Student: A phenylalanine sits on a loop at this site, among other aromatic rings and several lysines. It belongs to our target, an MmcQ/YjbR family DNA-binding protein from Anaerolineae.

Target sequence: MFAGGVMIFDDVRQIAMSFPAVEEHVVFGGPTFKVGKRFLASIAKIAPDTLVLKVPDQLEREYFLATKPDIYYMQPHYASFDCLLIRMTPAEAQEVRDLFEQAWRHYAPRRVVAAYDAANPAQKLS

Starting nanobody sequence: QVQLQESGGGLVQAGDSLRLSCAASGRTGNIFAMGWFRQAPGKEREFVAGILRSDGSTHYADFVKGRFTISRDNVKNTVYLQMNSLKPEDTAVYYCAATEYAIILRRESDVDYWGQGTQVTVSS

Co-folded model of the target and the binder:
Amino acid sequence: MFAGGVMIFDDVRQIAMSFPAVEEHVVFGGPTFKVGKRFLASIAKIAPDTLVLKVPDQLEREYFLATKPDIYYMQPHYASFDCLLIRMTPAEAQEVRDLFEQAWRHYAPRRVVAAYDAANPAQKLS
Amino acid sequence: QVQLQESGGGLVQAGDSLRLSCAASGRTGNIFAMGWFRQAPGKEREFVAGILRSDGSTHYADFVKGRFTISRDNVKNTVYLQMNSLKPEDTAVYYCAATEYAIILRRESDVDYWGQGTQVTVSS
């Protein structure tokens, strides 16, 4: 578990794999995490310290881009894809975990999320 | 729902170039990959080229041999197929294709959304 230190890829892997039905693949030019065959996250090909993470919609993306641009950014070639680019080094682990959970809840099959919530009732806070 | 609209097909002579466009509309934010397939008369539909939304990686069928280039404009939500050095055997209906699955788009079974097709005819 993280203690607020600098994030590296192994920390991201630990976060991703903590959610049910998440699988790691390495066929897209680097580590890629999928849930239910849907893309969830990967390491950016041209920026190995940058995480590409799906978001539920573009409004949540805009909040992070506006409030923490040293950590969160976009590039034009991702403009139509519902994702956020995250610089791992300055990123805060708990915030990244919260973003992963939001993405996982949105993209995972509903039965998988329901089973997780039944097994973890203290984490149903929103 | 995602809708794909092709344009740019037509009749050309061998050796000519042609540029196909495919505009995606609707709920496109989860499209992971887009690409082109083609179907010549009496043949099965076959993969031509694909491009990933996540990093822009491109993939081509062997018969392309550097003659075709797939590209994208993510602001316009459009992919293009630049076809150079066209041959009569390139005559086919060209279909835009898209998938939300995190895969390299190469097989017809991988496609979630199809366009209606645009005819390309290359005369001798």

Tutor: That is target Phe28, numbering sequentially along each chain rather than by an antibody scheme. Every structure and binding effect here is computed, not measured. Each step modifies the parent, meaning the best design so far.

Student: With binder Ser57 to Phe, is the variant a poorer binder than the parent?

Tutor: Yes, it is predicted to be far poorer. Ser57, in CDR2, hydrogen bonds to target Lys45, which a phenyl ring cannot do. That loss or the added bulk may be responsible, but no reliable pose emerges. The parent stays.

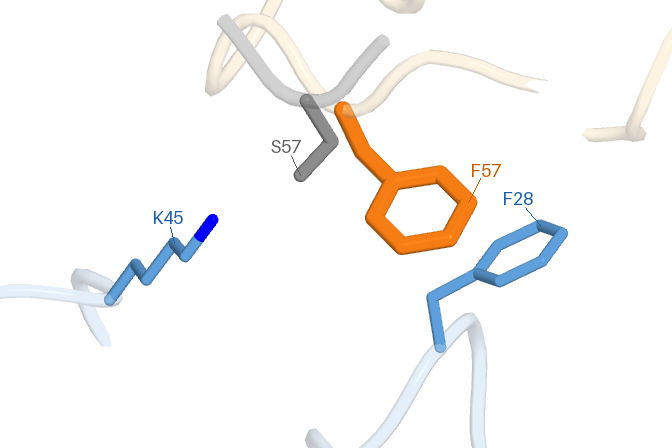
Ser57 to Phe near target Phe28 and Lys45, with the old side chain gray, the new one orange and target residues blue. The close-ups each come from a single predicted structure, whose polar contacts are dashed; the discussion ignores those that don't recur across predictions.

Student: If we make Thr28 to Glu and Ser54 to Thr in the binder, do we lose affinity?

Tutor: No, predicted affinity is about the same. Binder position 28 only grazes target Ser80 either way. Thr54 keeps the backbone hydrogen bond to target Tyr78, adds one to His77, and packs against Phe39 and Phe81. Binder Phe32 also reaches target Phe81, but binder Asn30 stops packing on target Tyr107. Neither replacement is kept.

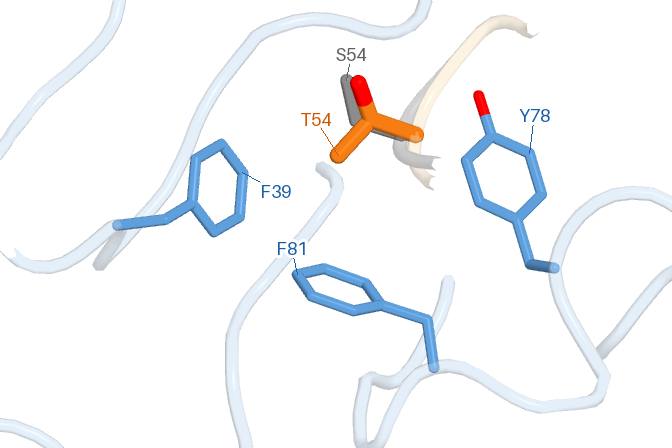
Ser54 to Thr beside target Phe39, Tyr78 and Phe81.

Student: Do Ile31 to Glu and Ile103 to Arg make this binder stickier?

Tutor: No, much less sticky in the prediction, with no dependable pose, so we drop both. Ile31 only brushes target Phe81, and Ile103 target Phe28 and Lys34. Such light contacts don't explain the loss, though charges may sit badly near those rings.

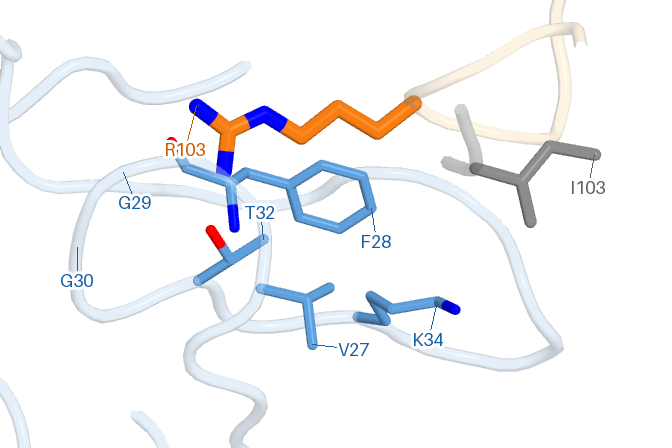
Ile103 to Arg, overlaid on the parent's pose, near target Phe28 and Lys34.

Student: Do Ser54 to Lys and Ser57 to Thr render the binder less effective?

Tutor: Yes, far less effective at binding, as modelled. The serines hydrogen bond to target Tyr78 and Lys45, respectively, and the variant has no trustworthy pose. A lysine among aromatic rings could be costly, but so could a branched residue at 57. Both are discarded.

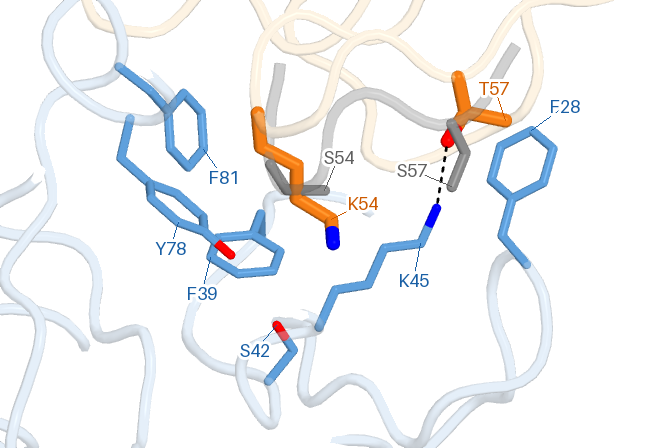
Ser54 to Lys and Ser57 to Thr near target Phe39, Lys45, Tyr78 and Phe81.

Student: Is the variant with Asn30 to Tyr and Ile104 to Ser a poorer binder?

Tutor: Yes, much poorer by prediction, and we keep the parent. Asn30, in CDR1, hydrogen bonds to target Lys54 and Tyr107, while Ile104, in CDR3, rests against target Phe28. Crowding the polar contact or shrinking the hydrophobic one could each explain why no convincing pose remains.

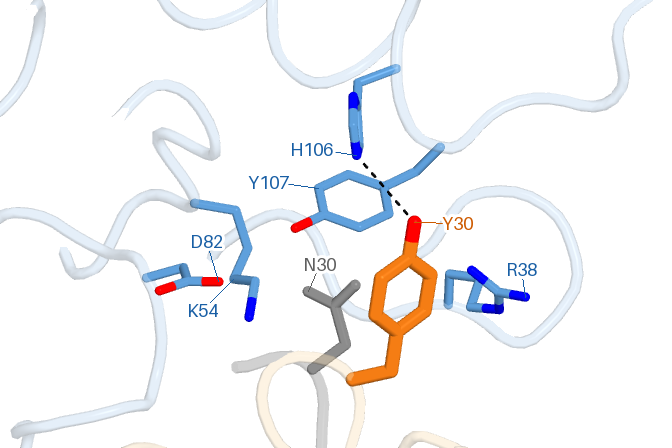
Asn30 to Tyr near target Lys54, Asp82 and Tyr107.

Student: If we make binder Ser54 to Phe, do we lose affinity?

Tutor: No, we gain predicted affinity, and this becomes the parent. Serine offered a backbone hydrogen bond to target Tyr78. The ring instead packs against target Phe28, Phe39, Tyr78 and Phe81, probably burying an aromatic surface that serine was too small to cover. Binder Phe32 also gains contact with target Phe81, and framework Asn74 a hydrogen bond to target Ser80.

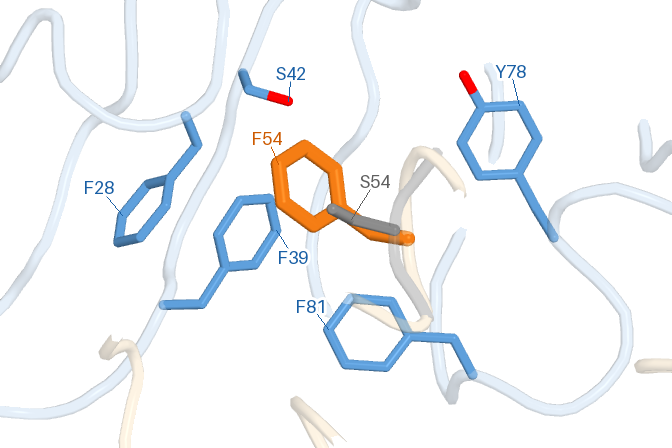
Ser54 to Phe among target Phe28, Phe39, Tyr78 and Phe81.

Student: Does Ala102 to Ser make the binder stickier?

Tutor: No, it is expected to be far less sticky, so alanine stays. This CDR3 residue nestles against target Lys34, Arg38 and Phe39, and its backbone hydrogen bonds to Lys34 and Lys37. Serine gives no reliable pose, suggesting that this snug spot tolerates a hydroxyl poorly.

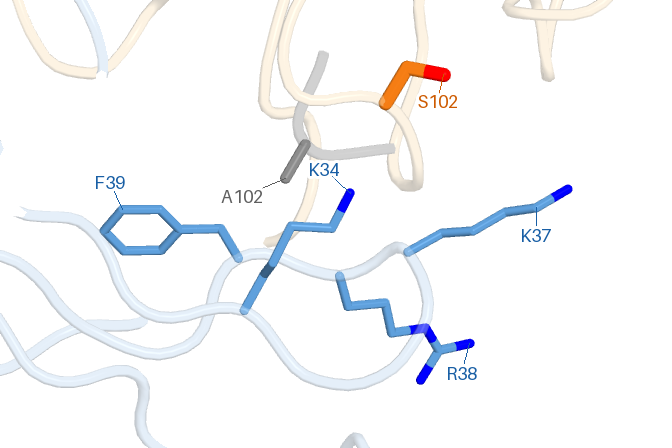
Ala102 to Ser beside target Lys34, Lys37, Arg38 and Phe39.

Student: Do Arg53 to Lys and Glu100 to Asp render the binder less effective?

Tutor: No, about equally effective in the model. Lys53 still lies against target Ser80 but lacks arginine's hydrogen bonds to it, and Asp100 preserves the salt bridge to target Arg38. Binder Phe54 loses touch with target Phe28. Those lost contacts seem dispensable here, but without a gain the parent stands.

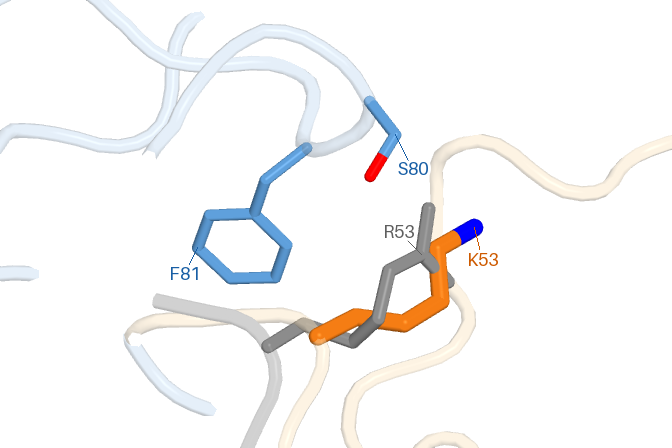
Arg53 to Lys near target Ser80 and Phe81.

Student: Is the Phe32 to Lys variant a poorer binder than the parent?

Tutor: Yes, far poorer, the predictions say, and it is set aside. Binder Phe32, in CDR1, packs against target Phe28, Phe39 and Phe81. Lysine yields no credible pose, plausibly because it removes the ring and puts a charge on a greasy surface.

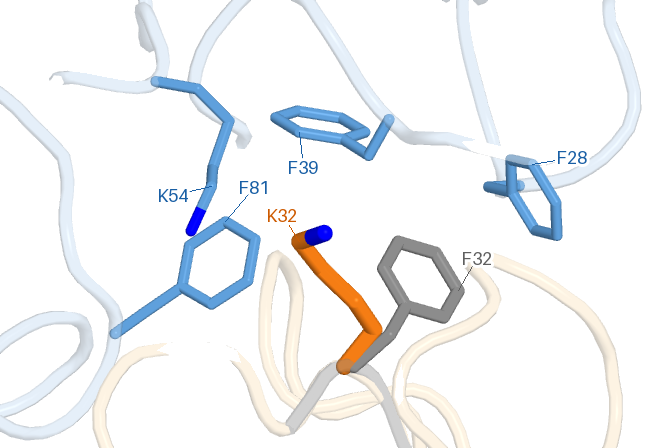
Phe32 to Lys, overlaid on the parent's pose, near target Phe28, Phe39 and Phe81.

Student: If we make Gly56 to Ala and Ile104 to Gly in the binder, do we lose affinity?

Tutor: Yes, computed affinity falls sharply, with no settled pose, so neither carries forward. Gly56 only skims target His77, while Ile104 covers target Phe28. Both variants that shrink Ile104 fare badly, which hints that its bulk matters, but each includes another replacement.

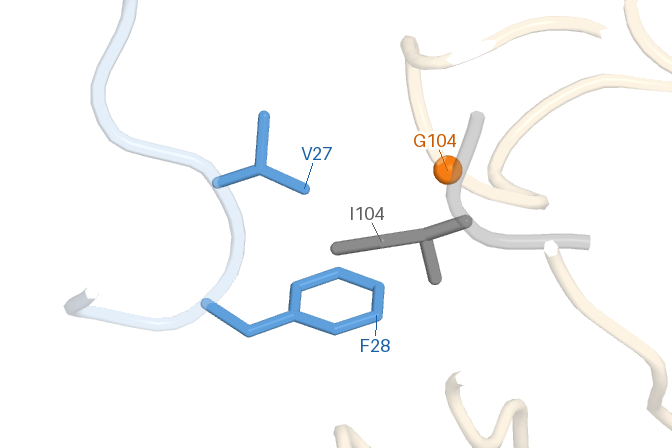
Ile104 to Gly beside target Val27 and Phe28.

Student: Does Asn30 to Pro make the binder stickier?

Tutor: No, it is predicted to be less sticky, and the parent stays. Proline cannot make asparagine's hydrogen bonds to target Lys54 and Tyr107, and it finds no lasting contact. Binder Gly29 also loses its backbone bond to target Asp82, and Asn74 a bond to target Ser80, so the loop may have shifted.

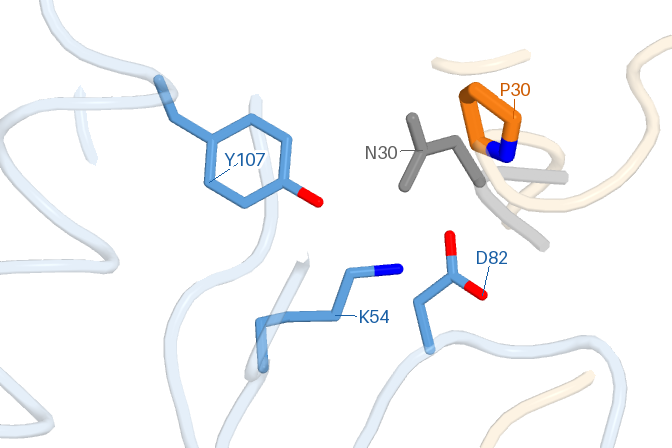
Asn30 to Pro near target Lys54, Asp82 and Tyr107.

Student: Do Gly29 to Pro and Asp55 to Tyr render the binder less effective?

Tutor: Yes, much less effective as modelled, with no dependable pose. Binder Gly29 uses its backbone to bond to target Lys54 and Asp82, and proline lacks a backbone NH. Tyrosine cannot reproduce Asp55's salt bridge to target Lys45. Either could matter, and both are dropped.

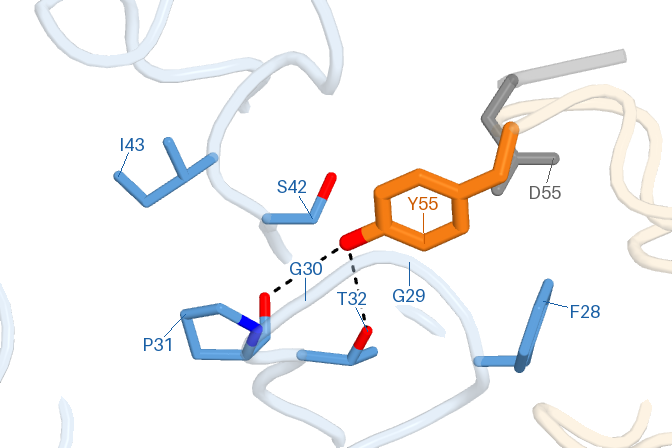
Asp55 to Tyr near target Phe28, Ser42 and Ile43.

Student: Is the variant with binder Gly29 to Ser a poorer binder?

Tutor: Yes, poorer by prediction, so glycine stays. Serine only grazes target Lys54 and Asp82, losing glycine's backbone bonds. Binder Asn30 loses its bonds to target Lys54 and Tyr107 too, and Asn74 one to target Ser80. Even a small side chain apparently disturbs this close approach.

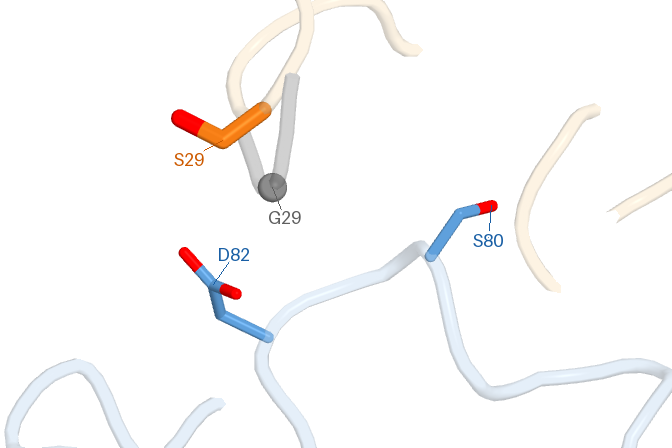
Gly29 to Ser near target Ser80 and Asp82.

Student: If we make Phe32 to Leu and Asp55 to Tyr in the binder, do we lose affinity?

Tutor: Yes, expected affinity drops steeply, and the parent stands. Leucine is hydrophobic but lacks Phe32's flat face for the target's rings, and tyrosine again removes the charge that pairs with target Lys45. No reliable pose emerges, and the blame cannot be divided.

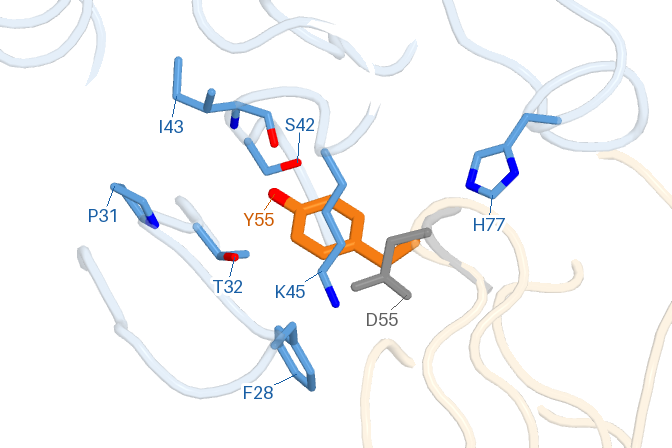
Asp55 to Tyr, overlaid on the parent's pose, near target Phe28, Lys45 and His77.

Student: Do Gly29 to Phe and Tyr101 to Ile make the binder stickier?

Tutor: No, far less sticky in the prediction, and neither is retained. Tyr101 leans on target Lys37, and the variant has no credible pose. Since even serine is unfavorable at binder position 29, a ring there is a likely culprit, though isoleucine may contribute.

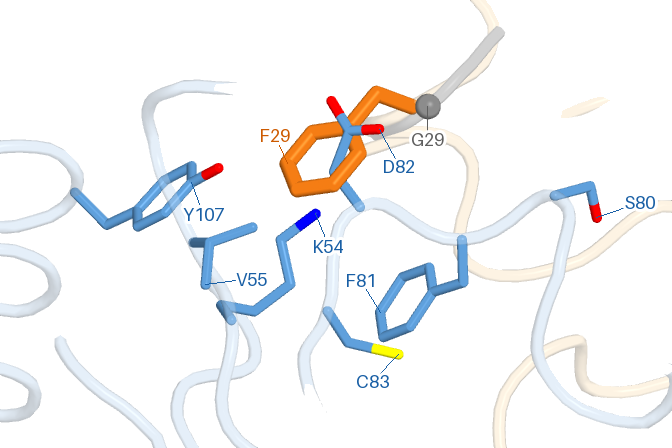
Gly29 to Phe, overlaid on the parent's pose, near target Lys54, Phe81 and Asp82.

Student: Do Gly29 to Ala and Phe32 to Val render the binder less effective?

Tutor: Yes, far less effective in the model, so both go. No trustworthy pose remains. Alanine may crowd the backbone's approach to target Asp82, while valine offers less surface to the target's phenylalanines.

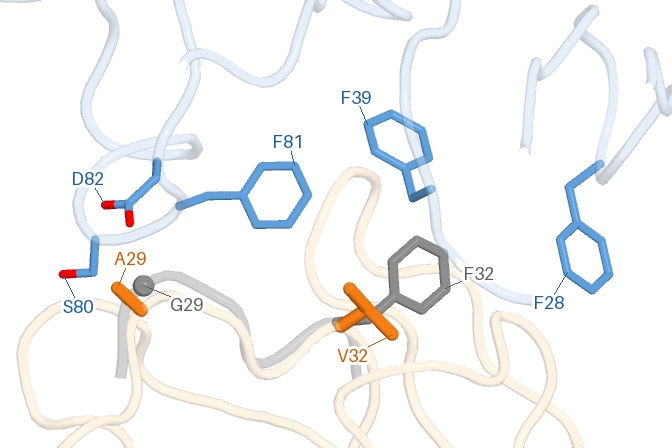
Gly29 to Ala and Phe32 to Val near target Phe28, Phe39, Phe81 and Asp82.

Student: Is the variant with Asn30 to Glu and Tyr101 to Glu a poorer binder?

Tutor: No, it is a better predicted binder and becomes the parent. Glu30 forms salt bridges with target Arg38 and Lys54, where asparagine only hydrogen bonded to the lysine. It still bonds to target Tyr107 and packs there, though it nears the like-charged Asp82. Glu101 keeps the packing on target Lys37 and adds a salt bridge, while binder Arg53 gains contact with target Phe81. Acids appear to suit this basic patch, but neither replacement earns the credit alone.

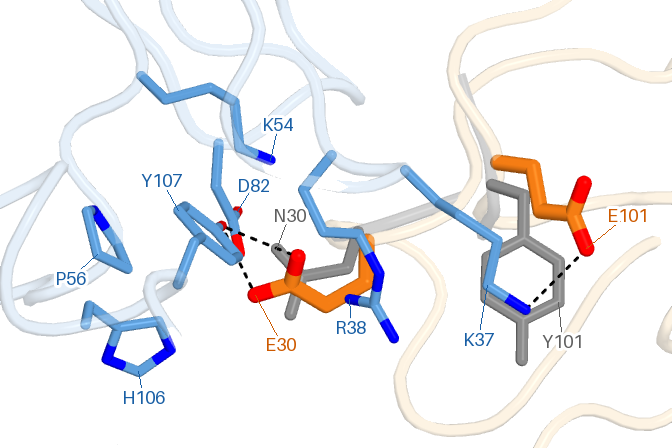
Asn30 to Glu and Tyr101 to Glu near target Lys37, Arg38, Lys54 and Tyr107.

Student: If we make Glu30 to Asp and Arg53 to Trp in the binder, do we lose affinity?

Tutor: No, predicted affinity rises, and both are kept. The shorter Asp30 retains target Lys54 and Tyr107 and stays near Asp82, but no longer bridges to Arg38. Trp53 packs on target Ser80, without arginine's hydrogen bond or Phe81 contact. Framework Asn74 and Asn77 gain bonds to target Ser80, while binder Arg72 stops packing on target His77. These exchanges don't clearly explain the gain.

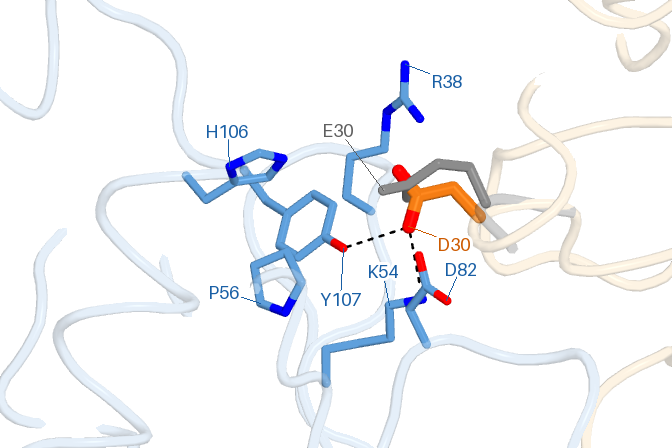
Glu30 to Asp near target Arg38, Lys54, Asp82 and Tyr107.

Student: Which design comes out best overall?

Tutor: This one, carrying Asn30 to Asp, Arg53 to Trp, Ser54 to Phe and Tyr101 to Glu. It is predicted to bind far better than the start, with a confidently modelled interface.

Final sequence: QVQLQESGGGLVQAGDSLRLSCAASGRTGDIFAMGWFRQAPGKEREFVAGILWFDGSTHYADFVKGRFTISRDNVKNTVYLQMNSLKPEDTAVYYCAATEEAIILRRESDVDYWGQGTQVTVSS

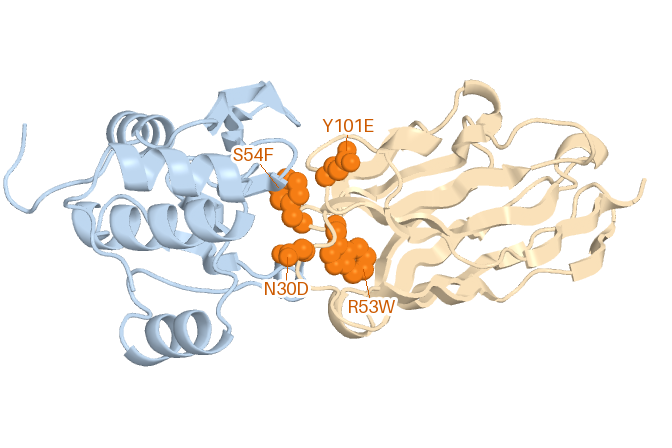
The final complex, with the target pale blue, the binder pale orange and side chains that differ from the start as orange spheres.

Student: So what does this target want from a binder?

Tutor: The predictions favor aromatic rings at binder positions 32 and 54, against target Phe28, Phe39, Tyr78 and Phe81, probably helped by hydrophobic Ile104. They favor glycine at 29 and alanine at 102, where the binder's backbone bonds to the target. Acids at binder positions 30, 100 and 101 suit target Lys54, Arg38 and Lys37, and tryptophan fits at 53, though the evidence for these comes from paired replacements.

They disfavor side chains at binder position 29, proline at 30, charge among the aromatic rings, a bulky ring at 57 and a hydroxyl at 102.